# Mutating a minibinder against a Lactococcus PTS subunit

The target was the PTS sugar transporter subunit IIA from Lactococcus.

Target sequence: MLAPSAFLSENDVFLHQTFNTRDEMFDFLAEKTIQRGIATDKEEIKEKLVARELEGTTGMMDGFAIPHAKSSNINKASLIIVKNEKGIAWDSLDGQPITFIIGLFIPEHQKGTAHLQLLSSVAKMLMIPAVIDQLKAANSQAEIVSIINQKLVENSEEASESLVYAGV

Starting binder sequence: SLRDFYEFGLRQVGPYMTEEEKEELRRILERYPTEYKGIMLAMRAKVPAYRRRREEERREKRTGRPRRQ

Here is the predicted structure of the unmutated complex.
């Protein structure tokens, strides 16, 4: 199992939320980074989420979004998961409203490419239809944690293998 | 790395990608080799292939045939 500080615990998964807008979701995510000890300045975290979104949507396919923020006030690479009962307009890549939010929070001064690895691993997960279907069907925090942590480990391990090279 | 993300995407939706779409992914890798903007642009470039895969899966479920990869 990968280090807990880099990955998800049940206390970072929030089910059955009923937010109406992306701004409400960003405010919730920023607040949770404070409550979970991930960050020290709620206003800055929210501003970073908004600023990143303005560079291009973080709404992906099938109702999933991966909003993310990088800041020196974030003390550890972290995820916060939200399942929302309502679809949120997010200008997603496939036009669907968002109901599953994977927030990523990345320390700005972390050395190497660890922050790219986390985003890459999450993005890889969203390319796997079976995983998407499993996450949508999940009905407990423990189930979501199990699915995501397993896939983050698998995607990290597969990254070190030379399984497919197309000559790019 | 972004290269690793690119190769993973080819395994997932490569059979559903046009050569032009694959070339776009290569250009993204070249332009943004170390930035998470490259990951997000690569996701956008793969959307059409992902939709083709999901449509095929939906068609096969409707016909009741269990032939899947």
């Amino acid at each position: 199992m990968l280090a807990p500080s880099a990955f998800l615990s049940e206390n970072d998964v929030f089910l059955h939320q009923t937010f109406n807008t992306r701004d409400e979701m960003f405010d919730f995510l920023a607040e949770k980074t404070i409550q979970r000890g991930i960050a020290t300045d709620k206003e800055e975290i929210k501003e970073k989420l908004v600023a990143r979104e303005l560079e291009g949507t973080t709404g992906m396919m099938d109702g999933f979004a991966i909003p993310h923020a990088k800041s020196s006030n974030i003390n550890k690479a972290s995820l916060i998961i939200v399942k929302n009962e309502k679809g949120i307009a997010w200008d997603s890549l496939d036009g669907q409203p968002i109901t599953f939010i994977i927030g990523l929070f990345i320390p700005e001064h972390q050395k190497g490419t660890a922050h790219l690895q986390l985003l890459s691993s999450v993005a890889k997960m969203l390319m796997i239809p079976a995983v998407i279907d499993q996450l949508k069907a999940a009905n407990s925090q423990a189930e979501i944690v199990s699915i995501i942590n397993q896939k983050l480990v698998e995607n990290s391990e597969e990254a070190s293998e030379s399984l497919v090279y197309a000559g790019v | 790395s972004l290269r690793d993300f690119y190769e993973f995407g080819l395994r997932q939706v490569g059979p559903y990608m046009t050569e032009e779409e694959k070339e776009e992914l290569r250009r993204i890798l070249e332009r943004y080799p170390t930035e998470y903007k490259g990951i997000m642009l690569a996701m956008r470039a793969k959307v059409p292939a992902y939709r083709r895969r999901r449509e095929e899966e939906r068609r096969e479920k409707r016909t009741g045939r269990p032939r899947r990869q």

Every structure and binding outcome described here came from prediction, and none was measured.

## Round 1: Met43→Val

Met43, on the binder's third helix, lay against the target's Met60, Met61, Ala123 and Met127. The Met43→Val variant was predicted to bind less avidly than the starting design, which remained the running best. It could not be placed reliably on the target. Valine was probably too short to fill this nonpolar patch.

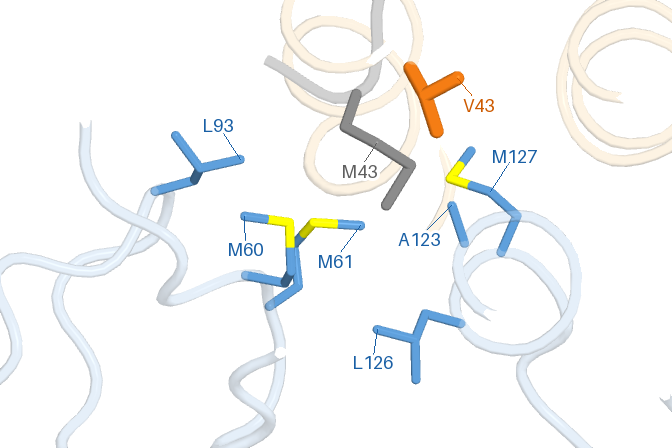
Met43→Val overlaid on the earlier pose, with the old side chain gray, the new one orange and target residues, including Met60, Met61 and Met127, blue. Here and below, any dashes link polar atoms that lie close in one sampled model; the text goes by what most predictions agree on, which may be fewer bonds.

## Round 2: Glu35→Phe

Glu35, in a binder loop, only grazed the target's Leu116. The Glu35→Phe mutant was expected to bind far less avidly than the running best. No dependable binding position emerged, perhaps because the loop could not accommodate a bulky aromatic ring.

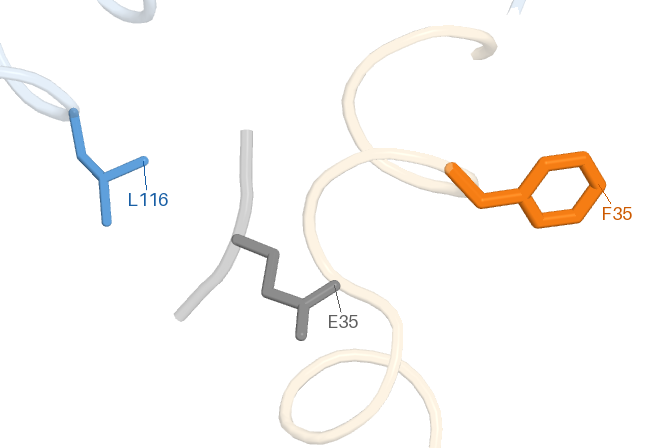
Glu35→Phe overlaid on the earlier pose, beside the target's Leu116.

## Round 3: Glu35→Gln

The binder's Glu35, just within reach of the target's Leu116, became glutamine. Predicted target engagement improved, and this variant became the running best. Gln35 made the same marginal contact, so the contacts did not explain the gain. Removing the charge while keeping the size may have suited the loop.

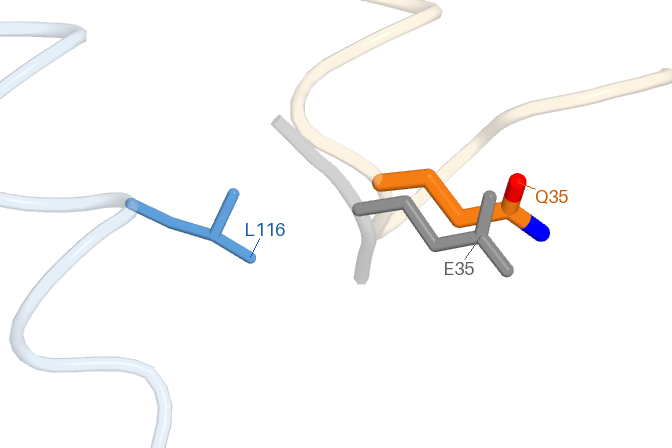
Glu35→Gln beside the target's Leu116.

## Round 4: Glu57→Asp

Glu57, on the binder's third helix, brushed the target's Pro129. The Glu57→Asp variant was predicted to bind much less avidly than the running best. Its placement was uncertain, and so faint a contact hardly explained the loss. Aspartate keeps the charge but favors helices less, which may have mattered.

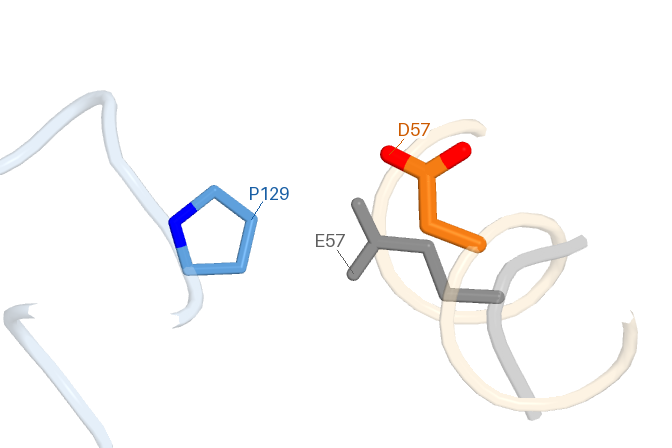
Glu57→Asp beside the target's Pro129.

## Round 5: Leu29→Phe

Leu29, on the binder's second helix, had no consistent contact with the target. The Leu29→Phe mutant was expected to bind far more weakly than the running best. No reliable complex emerged. The larger ring may have disturbed the binder's own packing.

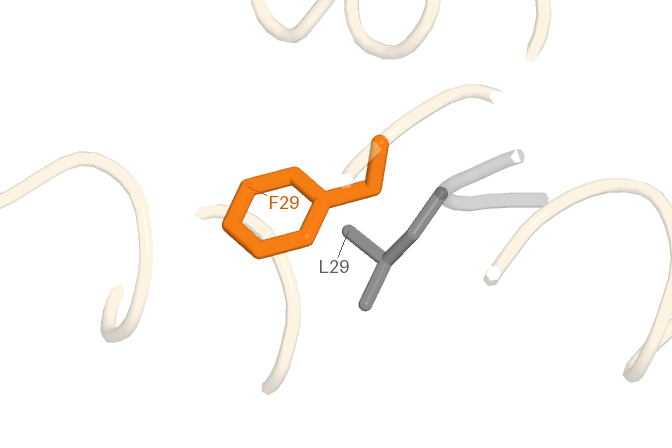
Leu29→Phe, with no target residue near enough to draw.

## Round 6: Phe8→Ile

Phe8, on the binder's first helix, rested on the target's Lys124 and Ile128. With Phe8→Ile, computed engagement fell far below that of the running best. Ile8 still reached Lys124 but lost Ile128, the binder shifted, and its Phe5 came away from the target's Ser120, Ala123 and Lys124. The broad ring at position 8 apparently helped seat this helix.

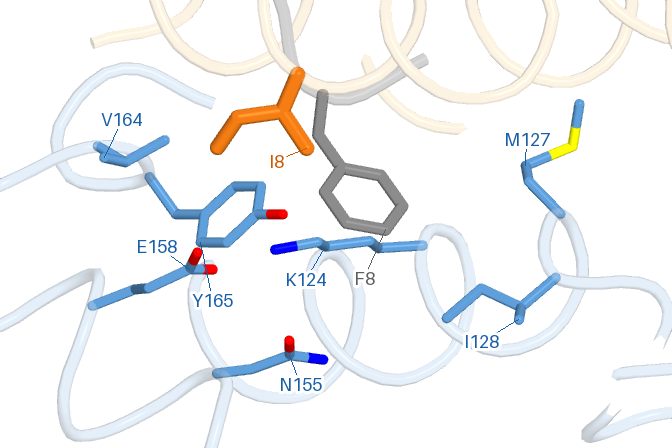
Phe8→Ile among target residues including Lys124, Met127 and Ile128.

## Round 7: Arg54→Phe

Arg54, on the binder's third helix, formed salt bridges with the target's Asp62 and Asp133 and leaned on Pro129. The Arg54→Phe variant was predicted to bind far less avidly than the running best. It had no convincing position on the target, probably because an uncharged ring could not pair with the aspartates.

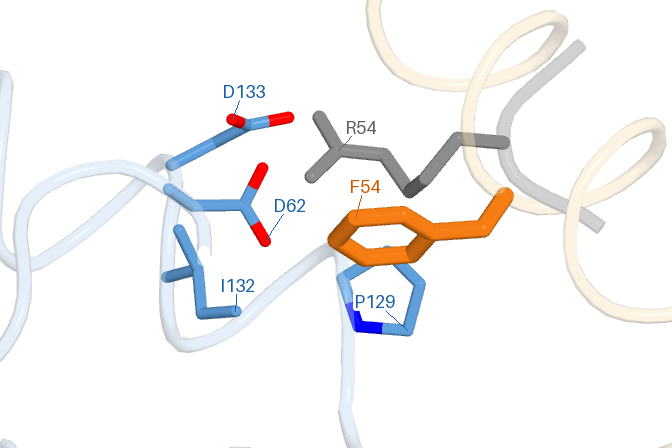
Arg54→Phe with the target's Asp62, Pro129, Ile132 and Asp133.

## Round 8: Thr34→Ile

Thr34, in a binder loop, scarcely touched the target's Leu116. The Thr34→Ile mutant was expected to bind much more weakly than the running best. The complex was too uncertain for contacts to explain this, though the loop's shape may have depended on threonine's hydroxyl.

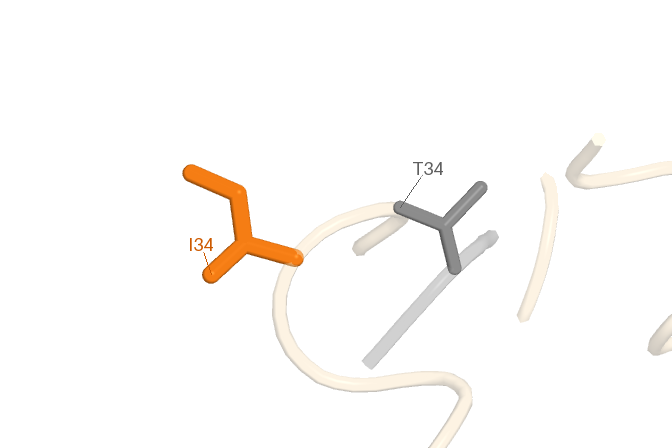
Thr34→Ile overlaid on the earlier pose, with no target residue near enough to draw.

## Round 9: Val47→Arg

Val47, on the binder's third helix, nestled against the target's Met61 and Leu93. Val47→Arg sharply reduced predicted engagement relative to the running best. No trustworthy arrangement was found. A long, charged side chain was probably a poor match for these hydrophobic neighbors.

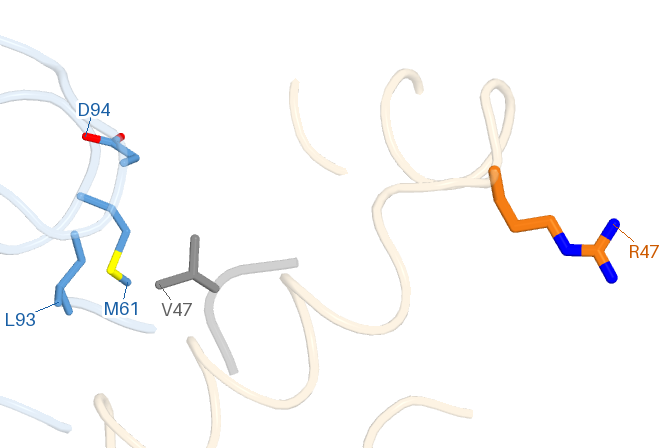
Val47→Arg overlaid on the earlier pose, with the target's Met61, Leu93 and Asp94.

## Round 10: Met43→Asp

The binder's Met43 sat among the target's Met60, Met61, Ala123 and Met127. The Met43→Asp variant was predicted to bind far less avidly than the running best. Like the valine variant, it lacked a reliable placement. Aspartate likely added the cost of burying a charge to that of shortening the side chain.

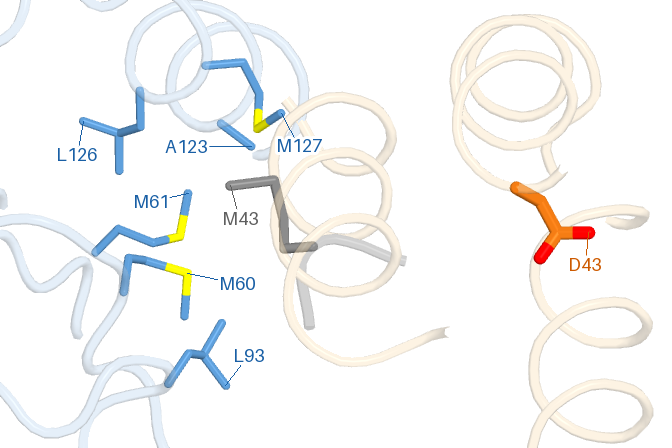
Met43→Asp overlaid on the earlier pose, among target residues including Met60, Met61 and Met127.

## Round 11: Phe8→Glu

The binder's Phe8 lay across the target's Lys124 and Ile128. The Phe8→Glu mutant was expected to bind much less avidly than the running best. Its position on the target was unresolved. Glutamate could in principle pair with the lysine, but this result and the isoleucine one suggested that a large nonpolar face mattered more.

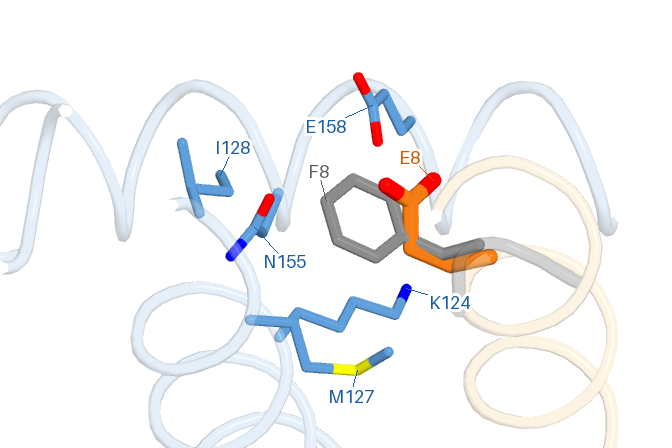
Phe8→Glu among target residues including Lys124, Ile128 and Glu158.

## Round 12: Asp4→Gln

Asp4, on the binder's first helix, sat near another negative charge, the target's Glu158. With Asp4→Gln, modelled engagement dropped below that of the running best. Gln4 touched the target's Leu163. Removing the charge may have eased repulsion, but it also ruled out the salt bridge to the target's Lys124 seen in the starting design.

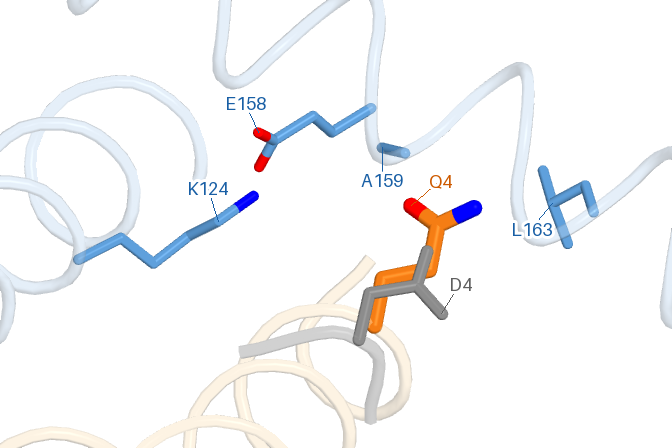
Asp4→Gln with the target's Lys124, Glu158, Ala159 and Leu163.

## Round 13: Lys46→Met

Lys46, on the binder's third helix, pressed against the target's Met127. The Lys46→Met variant was predicted to bind more avidly than the running best and replaced it, carrying Gln35 along. Met46 kept the contact, although the binder's Phe5 lost touch with the target's Ser120. An uncharged, flexible chain probably suited the hydrophobic Met127 better than lysine did.

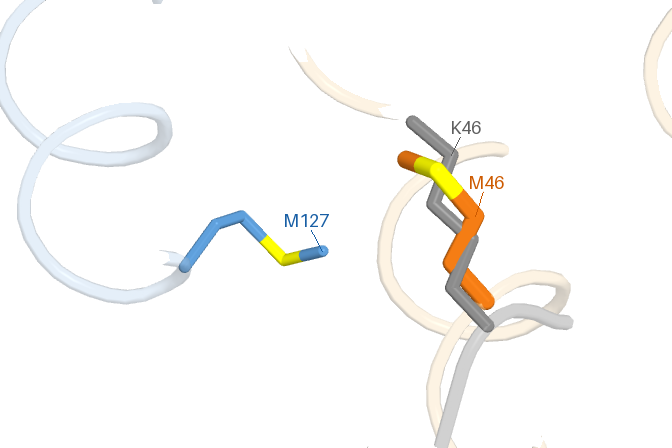
Lys46→Met beside the target's Met127.

## Round 14: Tyr36→Glu

Tyr36, at the start of the binder's third helix, contacted the target's His68, Ile106, His115, Leu116 and Leu119 and hydrogen-bonded to the His115 backbone. The Tyr36→Glu mutant was expected to bind more avidly than the running best, and the mutation was kept alongside Gln35 and Met46.

Glu36 formed a salt bridge with the target's Arg52, hydrogen-bonded to His68 and still touched Leu119. The binder's Phe5 also regained the target's Ser120. The new polar pairings seemingly outweighed both the lost packing and the nearby negative charge of the target's Glu55.

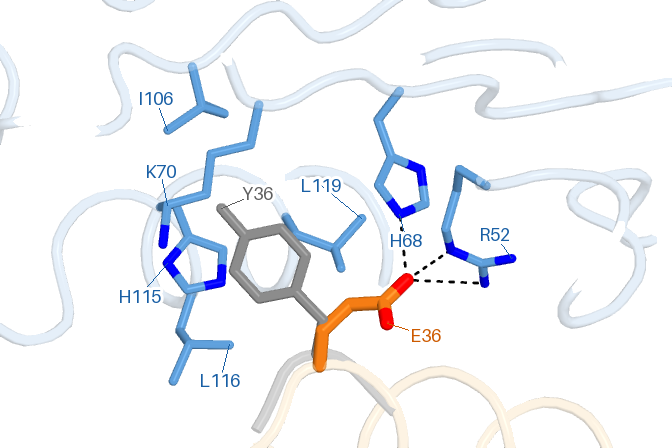
Tyr36→Glu among target residues including Arg52, His68, His115 and Leu119.

## Round 15: Gly38→Ala

Gly38, on the binder's third helix, made no lasting target contact. Gly38→Ala reduced predicted engagement relative to the running best. Ala38 made none either. The target's Leu116 gained contact with the binder's Gln35 and lost it with Leu2, while the binder's Glu36 no longer lay near the target's Glu55. These mixed changes did not clearly explain the loss.

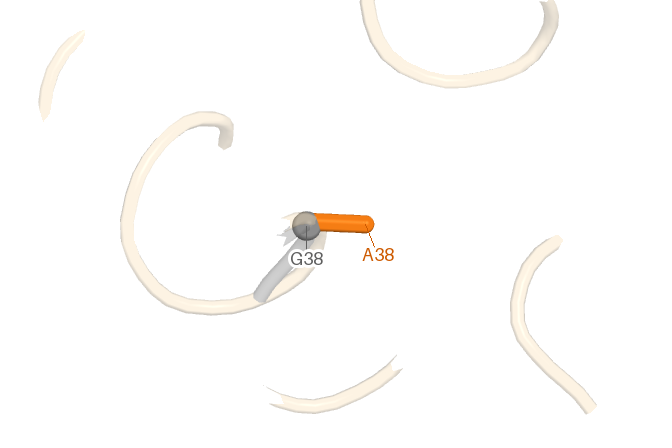
Gly38→Ala, with no target residue near enough to draw.

## Round 16: Arg44→Val

Arg44, on the binder's third helix, lay along the target's Leu93. The Arg44→Val variant was predicted to bind less avidly than the running best. Val44 still touched Leu93, but the binder's Met40 lost the target's Thr58, and the binder's Met43 traded the target's Met61 for Leu126. A short, branched side chain may have altered how the helix sat.

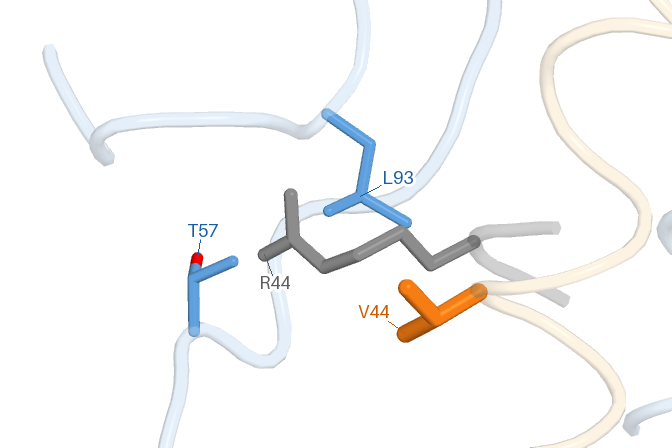
Arg44→Val with the target's Thr57 and Leu93.

## Round 17: Arg44→Ile

The binder's Arg44, resting on the target's Leu93, became isoleucine. This mutant was expected to bind more weakly than the running best. Ile44 kept that contact, but the binder's Phe5, Met40 and Met43 lost the target's Ser120, Thr58 and Met127, respectively. Isoleucine and valine both branch next to the backbone, which may have unsettled the surrounding packing.

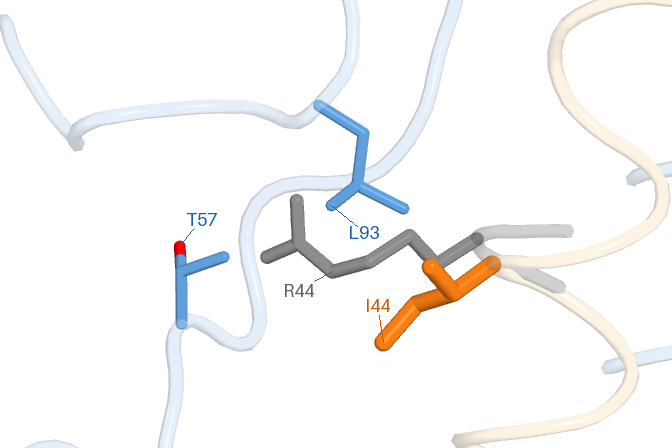
Arg44→Ile with the target's Thr57 and Leu93.

## The design with Glu35→Gln, Tyr36→Glu and Lys46→Met

The best design overall carried these three mutations. It ranked far above the starting design in predicted binding, and its interface was modelled with confidence.

Final binder sequence: SLRDFYEFGLRQVGPYMTEEEKEELRRILERYPTQEKGIMLAMRAMVPAYRRRREEERREKRTGRPRRQ

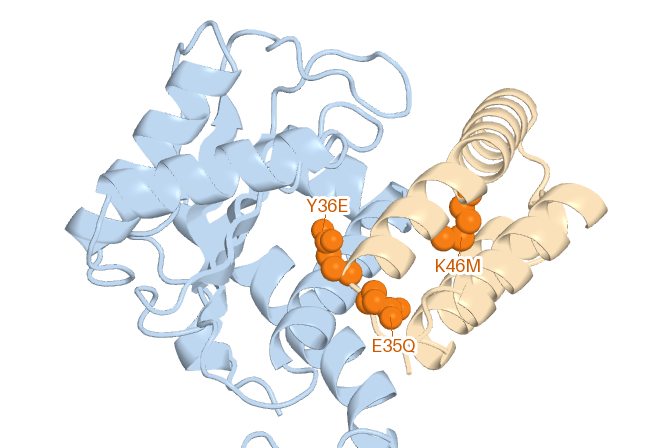
The whole final complex, with the target pale blue, the binder pale orange and the side chains that differ from the start as orange spheres.

## What this target wants from a binder

The predictions favored a hydrophobic center on the binder's third helix, where Met40, Met43, Met46, Val47 and Tyr50 together covered the target's Met60, Met61, Leu93 and Met127. Long, flexible, nonpolar side chains suited positions 43 and 46, and a compact nonpolar one suited 47. On the first helix, the rings of Phe5 and Phe8 extended this surface around the target's Lys124.

Around that center, the predictions favored complementary charges: binder Glu36 with target Arg52, binder Asp4 with target Lys124, and binder Arg54 with target Asp62 and Asp133. Neutral, polar glutamine was preferred at binder position 35.

They disfavored charged replacements at binder positions 8, 43 and 47, valine or isoleucine where tried at 8, 34, 43 and 44, and phenylalanine at 29, 35 and 54. Even small mutations at the binder's Gly38 and Glu57 weakened predicted binding, so having little target contact did not make a position safe to change.